The target was a DUF2158 domain-containing protein.

Target sequence: MTYATTTTAYQPGDVLTLKSGGQPMTATWVGPVLFASGTWLICQWFGDDGELHQEMFPGETLERVHDALVA

Starting minibinder sequence: SKREEISALYRSALMAANSGDAEKVLEKVRALDEIADEEVREDVIEVLEDIKGVLEASGNPGFEEVIKEIEKILAELKQ

Folding the sequences together gives this model.
Amino acid sequence: MTYATTTTAYQPGDVLTLKSGGQPMTATWVGPVLFASGTWLICQWFGDDGELHQEMFPGETLERVHDALVA
Amino acid sequence: SKREEISALYRSALMAANSGDAEKVLEKVRALDEIADEEVREDVIEVLEDIKGVLEASGNPGFEEVIKEIEKILAELKQ
């Protein structure tokens, strides 16, 4: 078992940040991805321009906003 | 490499599907078909089958034409 920041599985609707920092994002899709290991998420956020952005992240690079505030 | 390009197109298609953007999904599906050759044909087949499954699971009727196009491409690649 790889050491992880959270033991709770991610779900769509979770509010997350990169462990390295940044703006909160909302998970809109969670699942496996071909040619990669682990759980992956598509996260969405609004940029400074008010445009909706999205990007795919490995789950191990993310943490819930609640976990970040407690830590 | 071609496998890195396949992976990038696949991830873009998944993100487009998540946004409900059928035209963008179709664009990525056609790009995958275009780069397929004997070396990566099986990788492209696997990716297209995964994308199709995601679209079917969404229940979004806006993807019906994209699903038919994927089926057509898969039939051609599997010849």

Every structure and binding outcome described here was predicted computationally rather than measured.

## Variant 1: Asn18Gln

The first change lengthened Asn18, in the binder's first helix, by one methylene group. The asparagine had hydrogen-bonded to target Thr28 and Gln54 and rested against Ile42. Predicted binding was weaker, and the starting design remained the parent sequence. Gln18 kept the bond to target Thr28 and reached Trp29 but lost the bond to Gln54, suggesting that the shorter amide was better placed to bridge both polar partners.

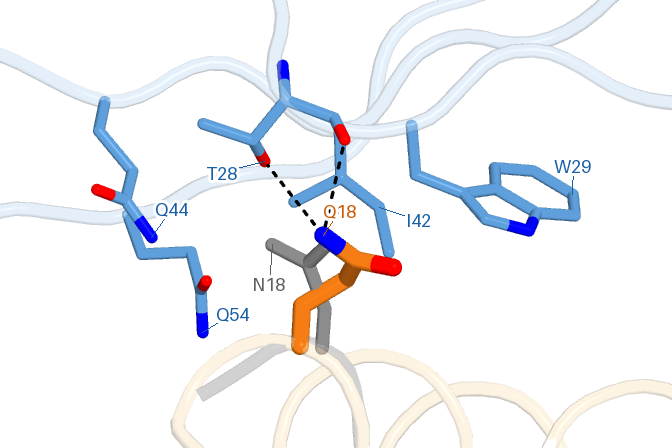
Asn18Gln, with the old side chain in gray, the new one in orange, and target Thr28, Trp29, Ile42, Gln44 and Gln54 in blue. The close-ups each come from a single predicted structure, whose polar contacts are dashed; only those that persist from model to model count as bonds in the text.

## Variant 2: Val54His

Histidine replaced Val54, a residue in the binder's third helix with no persistent target contact. The result was a predicted gain in binding, and this variant became the parent sequence. His54 lay against target Trp29, so the larger ring probably helped by reaching an aromatic surface that valine had left unused.

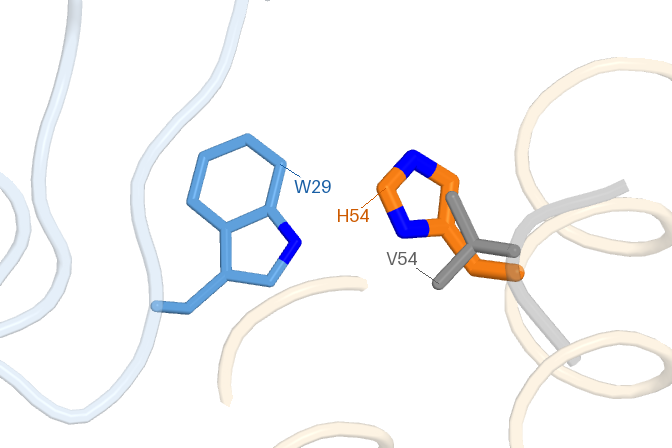
Val54His beside target Trp29.

## Variant 3: Ser19Arg

Ser19, in the binder's first helix, only grazed target Gln54 in the new parent sequence and was changed to arginine. Predicted binding was essentially unchanged, and serine was retained. Arg19 brushed target Gln44 and Gln54, apparently too lightly for its extra length to matter.

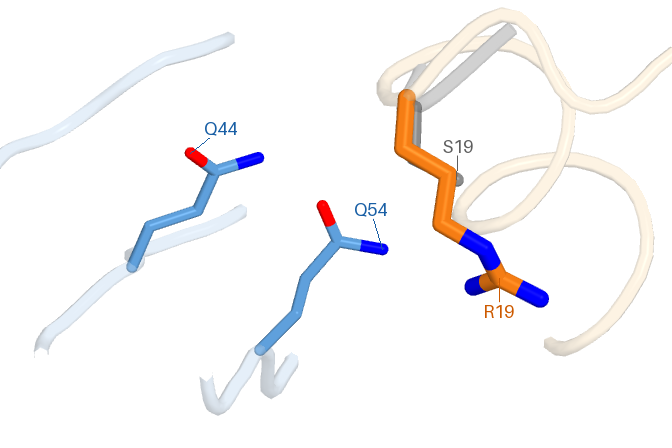
Ser19Arg near target Gln44 and Gln54.

## Variant 4: Asp43Leu

In the binder's third helix, Asp43 made marginal contact with target Phe35 and was replaced by leucine. This change was predicted to destabilize the complex and was dropped. Leu43 did settle against target Phe35, as did binder Ser7 and Tyr10, so the contacts did not explain the loss.

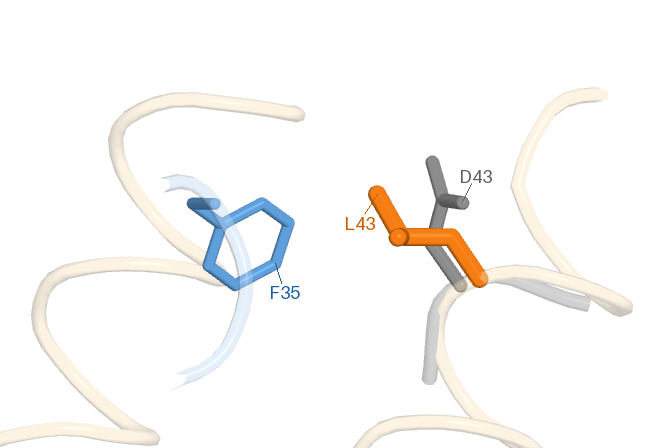
Asp43Leu next to target Phe35.

## Variant 5: Tyr10Phe

This change removed the hydroxyl from Tyr10 in the binder's first helix. The tyrosine had lain against target Val33 and Leu34 and hydrogen-bonded to the Leu34 backbone. Predicted binding was greatly reduced, and tyrosine stayed. Phe10 touched the same two loop residues without the hydrogen bond, and nearby packing shifted, with binder Arg11 leaving target Trp40 and binder Leu14 leaving target Met56. The hydroxyl probably anchored the helix against the target loop.

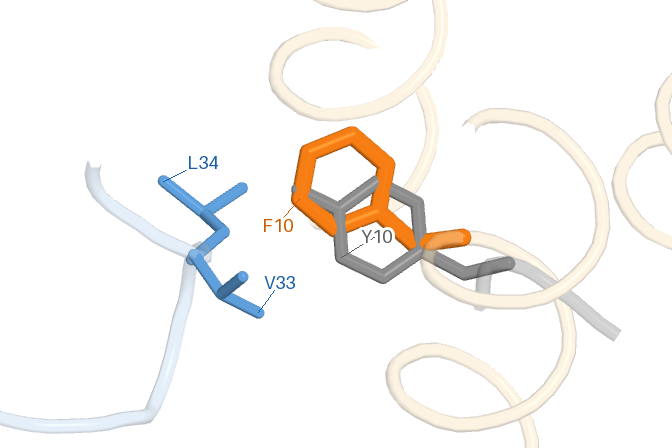
Tyr10Phe with target Val33 and Leu34.

## Variant 6: Glu46Phe

Glu46, which leaned on target Leu34 from the binder's third helix, was changed to phenylalanine. The variant was expected to be a much weaker binder and was set aside. Phe46 found no lasting target contact. Although an aromatic ring might seem a natural partner for leucine, it may have been too rigid to lie where the flexible glutamate had.

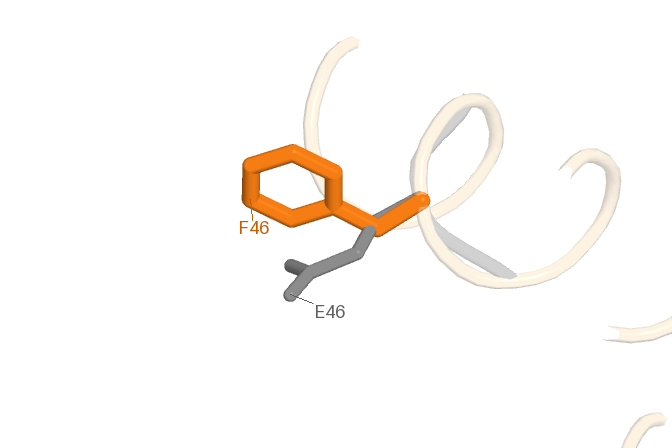
Glu46Phe, with the earlier binder superimposed on the new pose and no target residue close enough to be drawn.

## Variant 7: Asn18Ile

Isoleucine was substituted for binder Asn18, the hydrogen-bonding partner of target Thr28 and Gln54 and a neighbor of Ile42. A predicted loss of binding followed, leaving the parent sequence as it was. Ile18 contacted target Trp29 and Ile42 but formed neither hydrogen bond. As with glutamine, added packing did not appear to compensate for breaking the polar bridge.

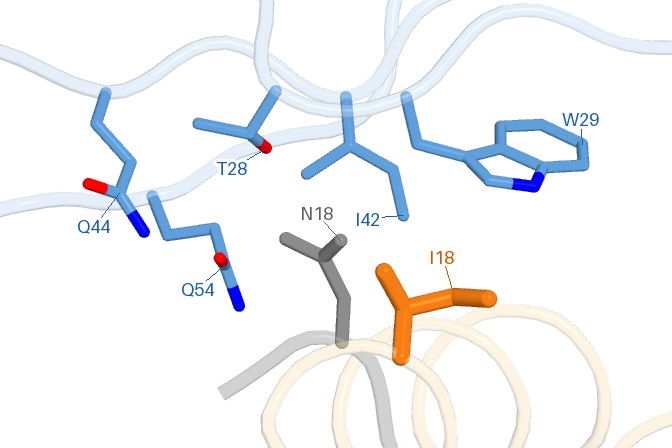
Asn18Ile among target Thr28, Trp29, Ile42, Gln44 and Gln54.

## Variant 8: Asp50Ala

Asp50, another third-helix binder residue touching target Leu34, was shortened to alanine. Predicted binding was reduced, and the change was not kept. Ala50 still touched that leucine, but binder Tyr10 lost its bond to the target backbone and binder Arg11 lost contact with target Trp40. The aspartate may therefore have supported the interface indirectly, by helping to position the loop.

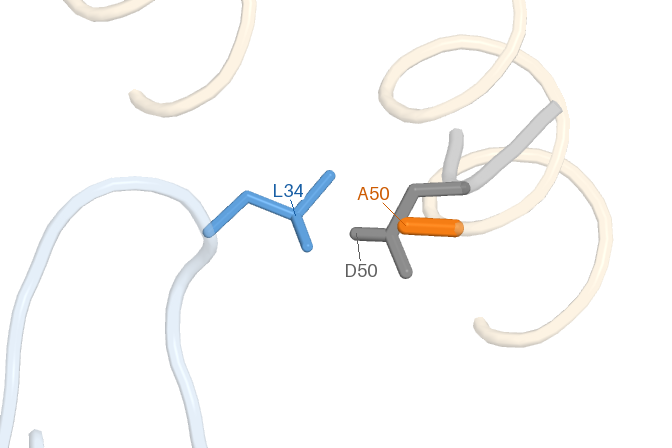
Asp50Ala beside target Leu34.

## Variant 9: Lys28Tyr/His54Asn

Two binder residues changed together: Lys28 in the second helix, which had no regular target contact, and His54, which lay against target Trp29. The pair was predicted to stabilize the complex, and both entered the parent sequence. Tyr28 did not engage the target either, whereas Asn54 kept the Trp29 contact and added a hydrogen bond, plausibly to the indole NH. Binder Asn18 also closed against target Thr28, and binder Ser19 bonded to target Gln54. The bond to tryptophan offered a likely explanation, although neither change was tested alone.

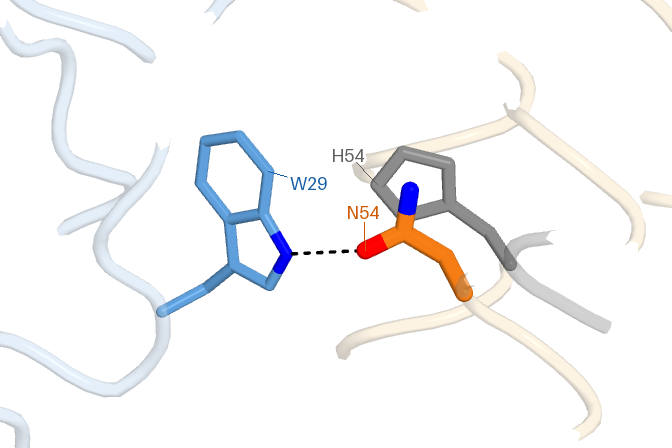
His54Asn beside target Trp29.

## Variant 10: Tyr10Leu/Asn54Leu

Leucine replaced both binder Tyr10, which touched target Val33 and bonded to the Leu34 backbone, and binder Asn54, which bonded to target Trp29. Predicted binding was far weaker, so the variant was discarded. The leucines touched the same target residues, but both hydrogen bonds disappeared, and new contacts formed between the start of the first helix and the target loop. Nonpolar contact seemed a poor substitute for these bonds, though the loss could not be apportioned between the changes.

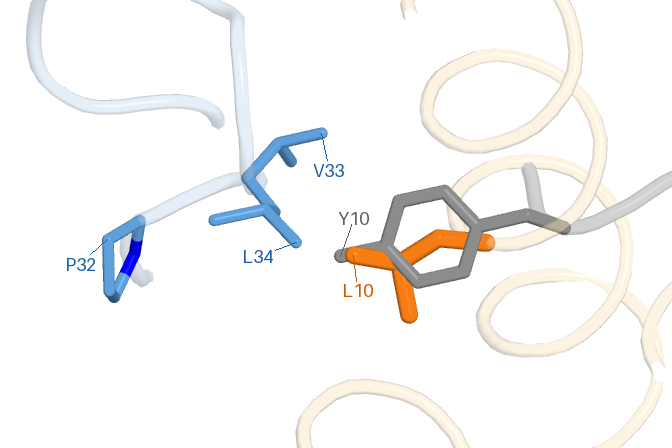
Tyr10Leu with target Pro32, Val33 and Leu34.

## Variant 11: Asn18Glu

Binder Asn18, still bridging target Thr28 and Gln54 beside Ile42, was changed to glutamate. The predicted loss was large, and asparagine was retained. The binder could not be placed reliably on the target, so its new contacts were unknown. Glutamate has the extra length of glutamine, carries a charge that is costly to bury and lacks the amide's hydrogen-bond donor, any of which may have contributed.

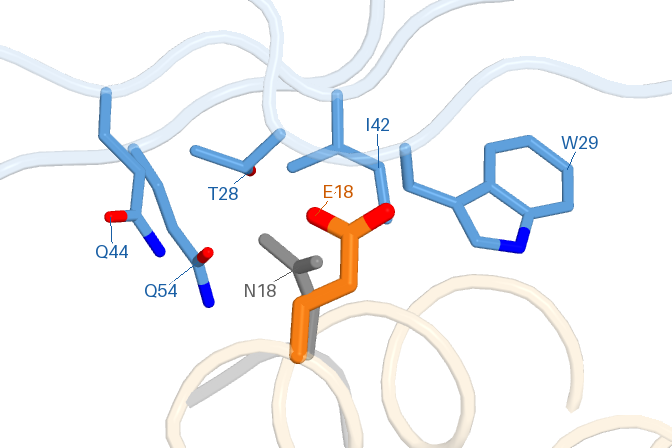
Asn18Glu superimposed on the earlier pose, with target Thr28, Trp29, Ile42, Gln44 and Gln54.

## Variant 12: Tyr10Ile/Arg11Glu

These changes affected neighbors in the binder's first helix: Tyr10, which held target Val33 and Leu34, and Arg11, which lay across target Trp40 and Met56. Together they were predicted to destabilize the complex severely, and neither was adopted. No dependable binding geometry emerged. Removal of the tyrosine's hydrogen bond, introduction of a shorter acidic side chain beside tryptophan, or both could have been responsible.

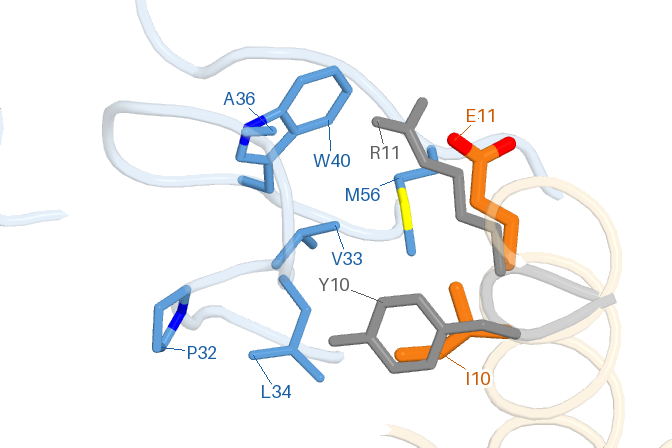
Tyr10Ile/Arg11Glu overlaid on the earlier pose, with target residues including Val33, Leu34, Trp40 and Met56.

## Variant 13: Met15Glu/Ser19Tyr

Met15, in the binder's first helix, contacted target Ile42, Gln54 and Glu55 and bonded through its backbone to Gln54, which was also the partner of binder Ser19. With glutamate and tyrosine in their respective places, the variant was expected to be a far weaker binder and was rejected. Its position on the target was uncertain. A negative charge near target Ile42 and Glu55 was plausibly unfavorable, but the bulky tyrosine could also have interfered.

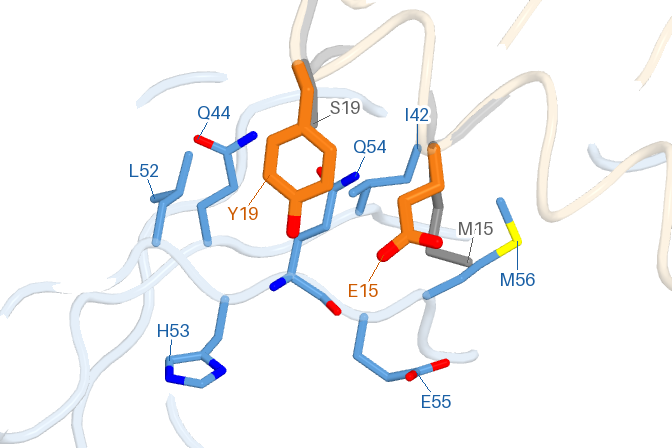
Met15Glu/Ser19Tyr placed on the earlier pose, with target residues including Ile42, Gln44, Gln54 and Glu55.

## Variant 14: Asn18Phe/Ser19His

Aromatic side chains replaced binder Asn18 and Ser19, both of which had hydrogen-bonded to target Gln54, with the asparagine also engaging Thr28 and Ile42. Predicted binding was sharply reduced, and the parent sequence stood. The modelled arrangement was too uncertain to assign contacts. Two rings may have crowded this largely polar patch, and the result was consistent with the other replacements of Asn18.

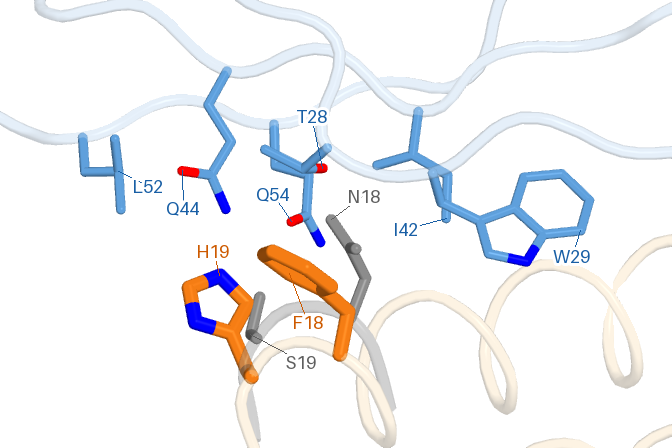
Asn18Phe/Ser19His amid target Thr28, Trp29, Ile42, Gln44, Leu52 and Gln54.

## Variant 15: Asn54Val

Binder Asn54, which touched and hydrogen-bonded to target Trp29, was returned to the original valine. This produced a large predicted loss and was not carried forward. Val54 again failed to engage the target, and binder Asn18 lost its packing against target Thr28. Because binder Tyr28 was still present, the comparison showed that position 54 mattered in its own right, probably through the tryptophan.

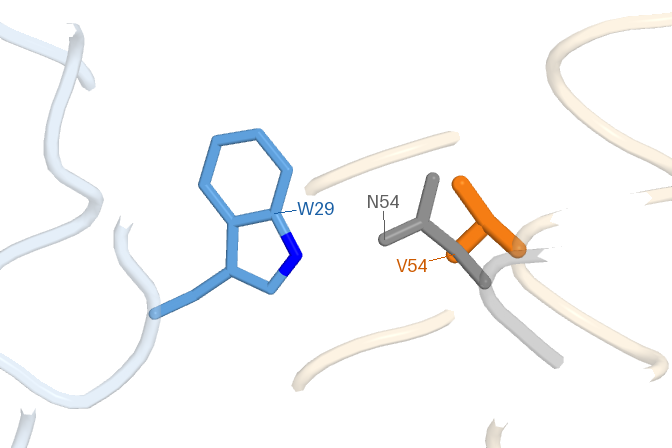
Asn54Val beside target Trp29.

## Variant 16: Glu34Lys

This change reversed the charge of Glu34, in the binder's second helix, which had no sustained contact with the target. Predicted binding stayed about the same, and glutamate was kept. Lys34 likewise found no target partner, suggesting that charge at this position mattered little to the interface.

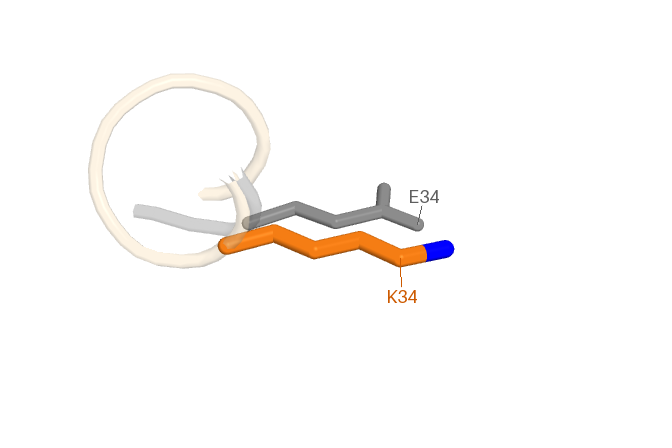
Glu34Lys, with no target residue near enough to be shown.

## Variant 17: Met15Arg/Asp43Tyr

Arginine replaced binder Met15, which lay over target Ile42, Gln54 and Glu55, while tyrosine replaced binder Asp43, by now resting against target Phe35. Predicted binding was much weaker, and both changes were dropped. The prediction gave no trustworthy placement of the binder. A charged residue at position 15 had again accompanied a large loss, but replacing Asp43 with leucine had also been unfavorable, so either change could have contributed.

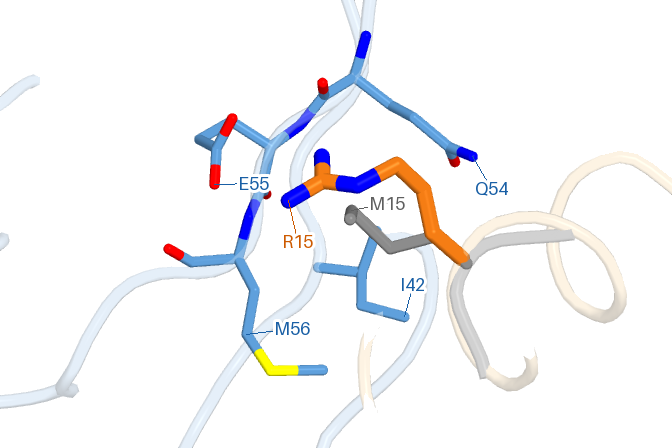
Met15Arg superimposed on the earlier pose, with target Ile42, Gln54, Glu55 and Met56.

## Variant 18: Ser19Arg

Arginine was again substituted for binder Ser19, which now hydrogen-bonded to target Gln54 in a parent sequence carrying Tyr28 and Asn54. Predicted binding was improved, and the change was adopted. Arg19 preserved the bond, while binder Arg11 reached target Val33, binder Met15 reached target Met56, and binder Asn18 bonded to the target Thr28 backbone. Binder Asn54 lost its packing against target Trp29 but kept its hydrogen bond. Since the same change had earlier been neutral, its benefit appeared to depend on the surrounding sequence, perhaps through a subtle reseating of the first helix.

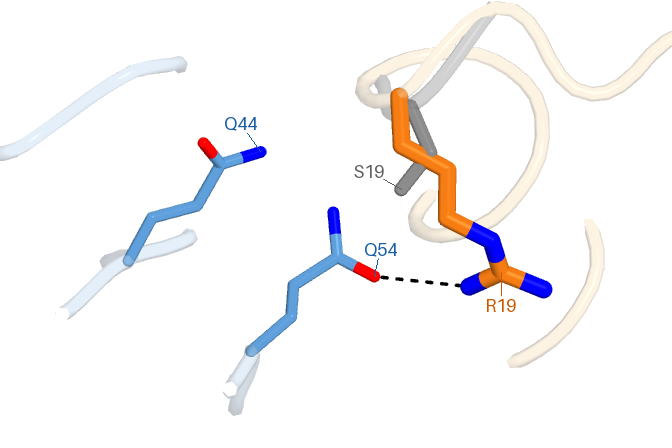
Ser19Arg with target Gln44 and Gln54.

## The final design and the target's preferences

Variant 18 was the best design overall. It differed from the start by Ser19Arg/Lys28Tyr/Val54Asn and was expected to be a much stronger binder, with a confidently predicted interface.

Final sequence: SKREEISALYRSALMAANRGDAEKVLEYVRALDEIADEEVREDVIEVLEDIKGNLEASGNPGFEEVIKEIEKILAELKQ

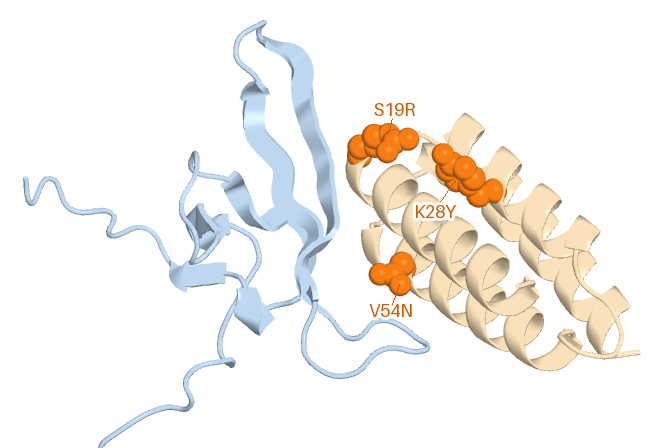
The whole final complex, with the target in pale blue, the binder in pale orange and the side chains that differ from the start as orange spheres.

The predictions favored a binder that combined nonpolar packing with precisely placed hydrogen bonds. On the first helix, this meant tyrosine at position 10 to bond to the target Leu34 backbone, and asparagine at 18 to link target Thr28, Gln44 and Gln54. Between them, binder Arg11, Leu14 and Met15 laid aliphatic surface over target Trp29, Trp40, Ile42 and Met56, although none was changed alone. Arginine at 19, facing target Gln54, was preferred to serine only in the later background.

On the third helix, the predictions favored a polar side chain at position 54 able to engage target Trp29, with asparagine in the best design. They also favored keeping binder Asp43, Glu46 and Asp50, which joined Val47 alongside target Leu34 and Phe35. The changes to avoid were those that exchanged these acidic residues or the hydrogen-bonding groups for nonpolar ones, even beside hydrophobic target residues, along with longer side chains at position 18 and, on the evidence of paired changes only, a charge at position 15.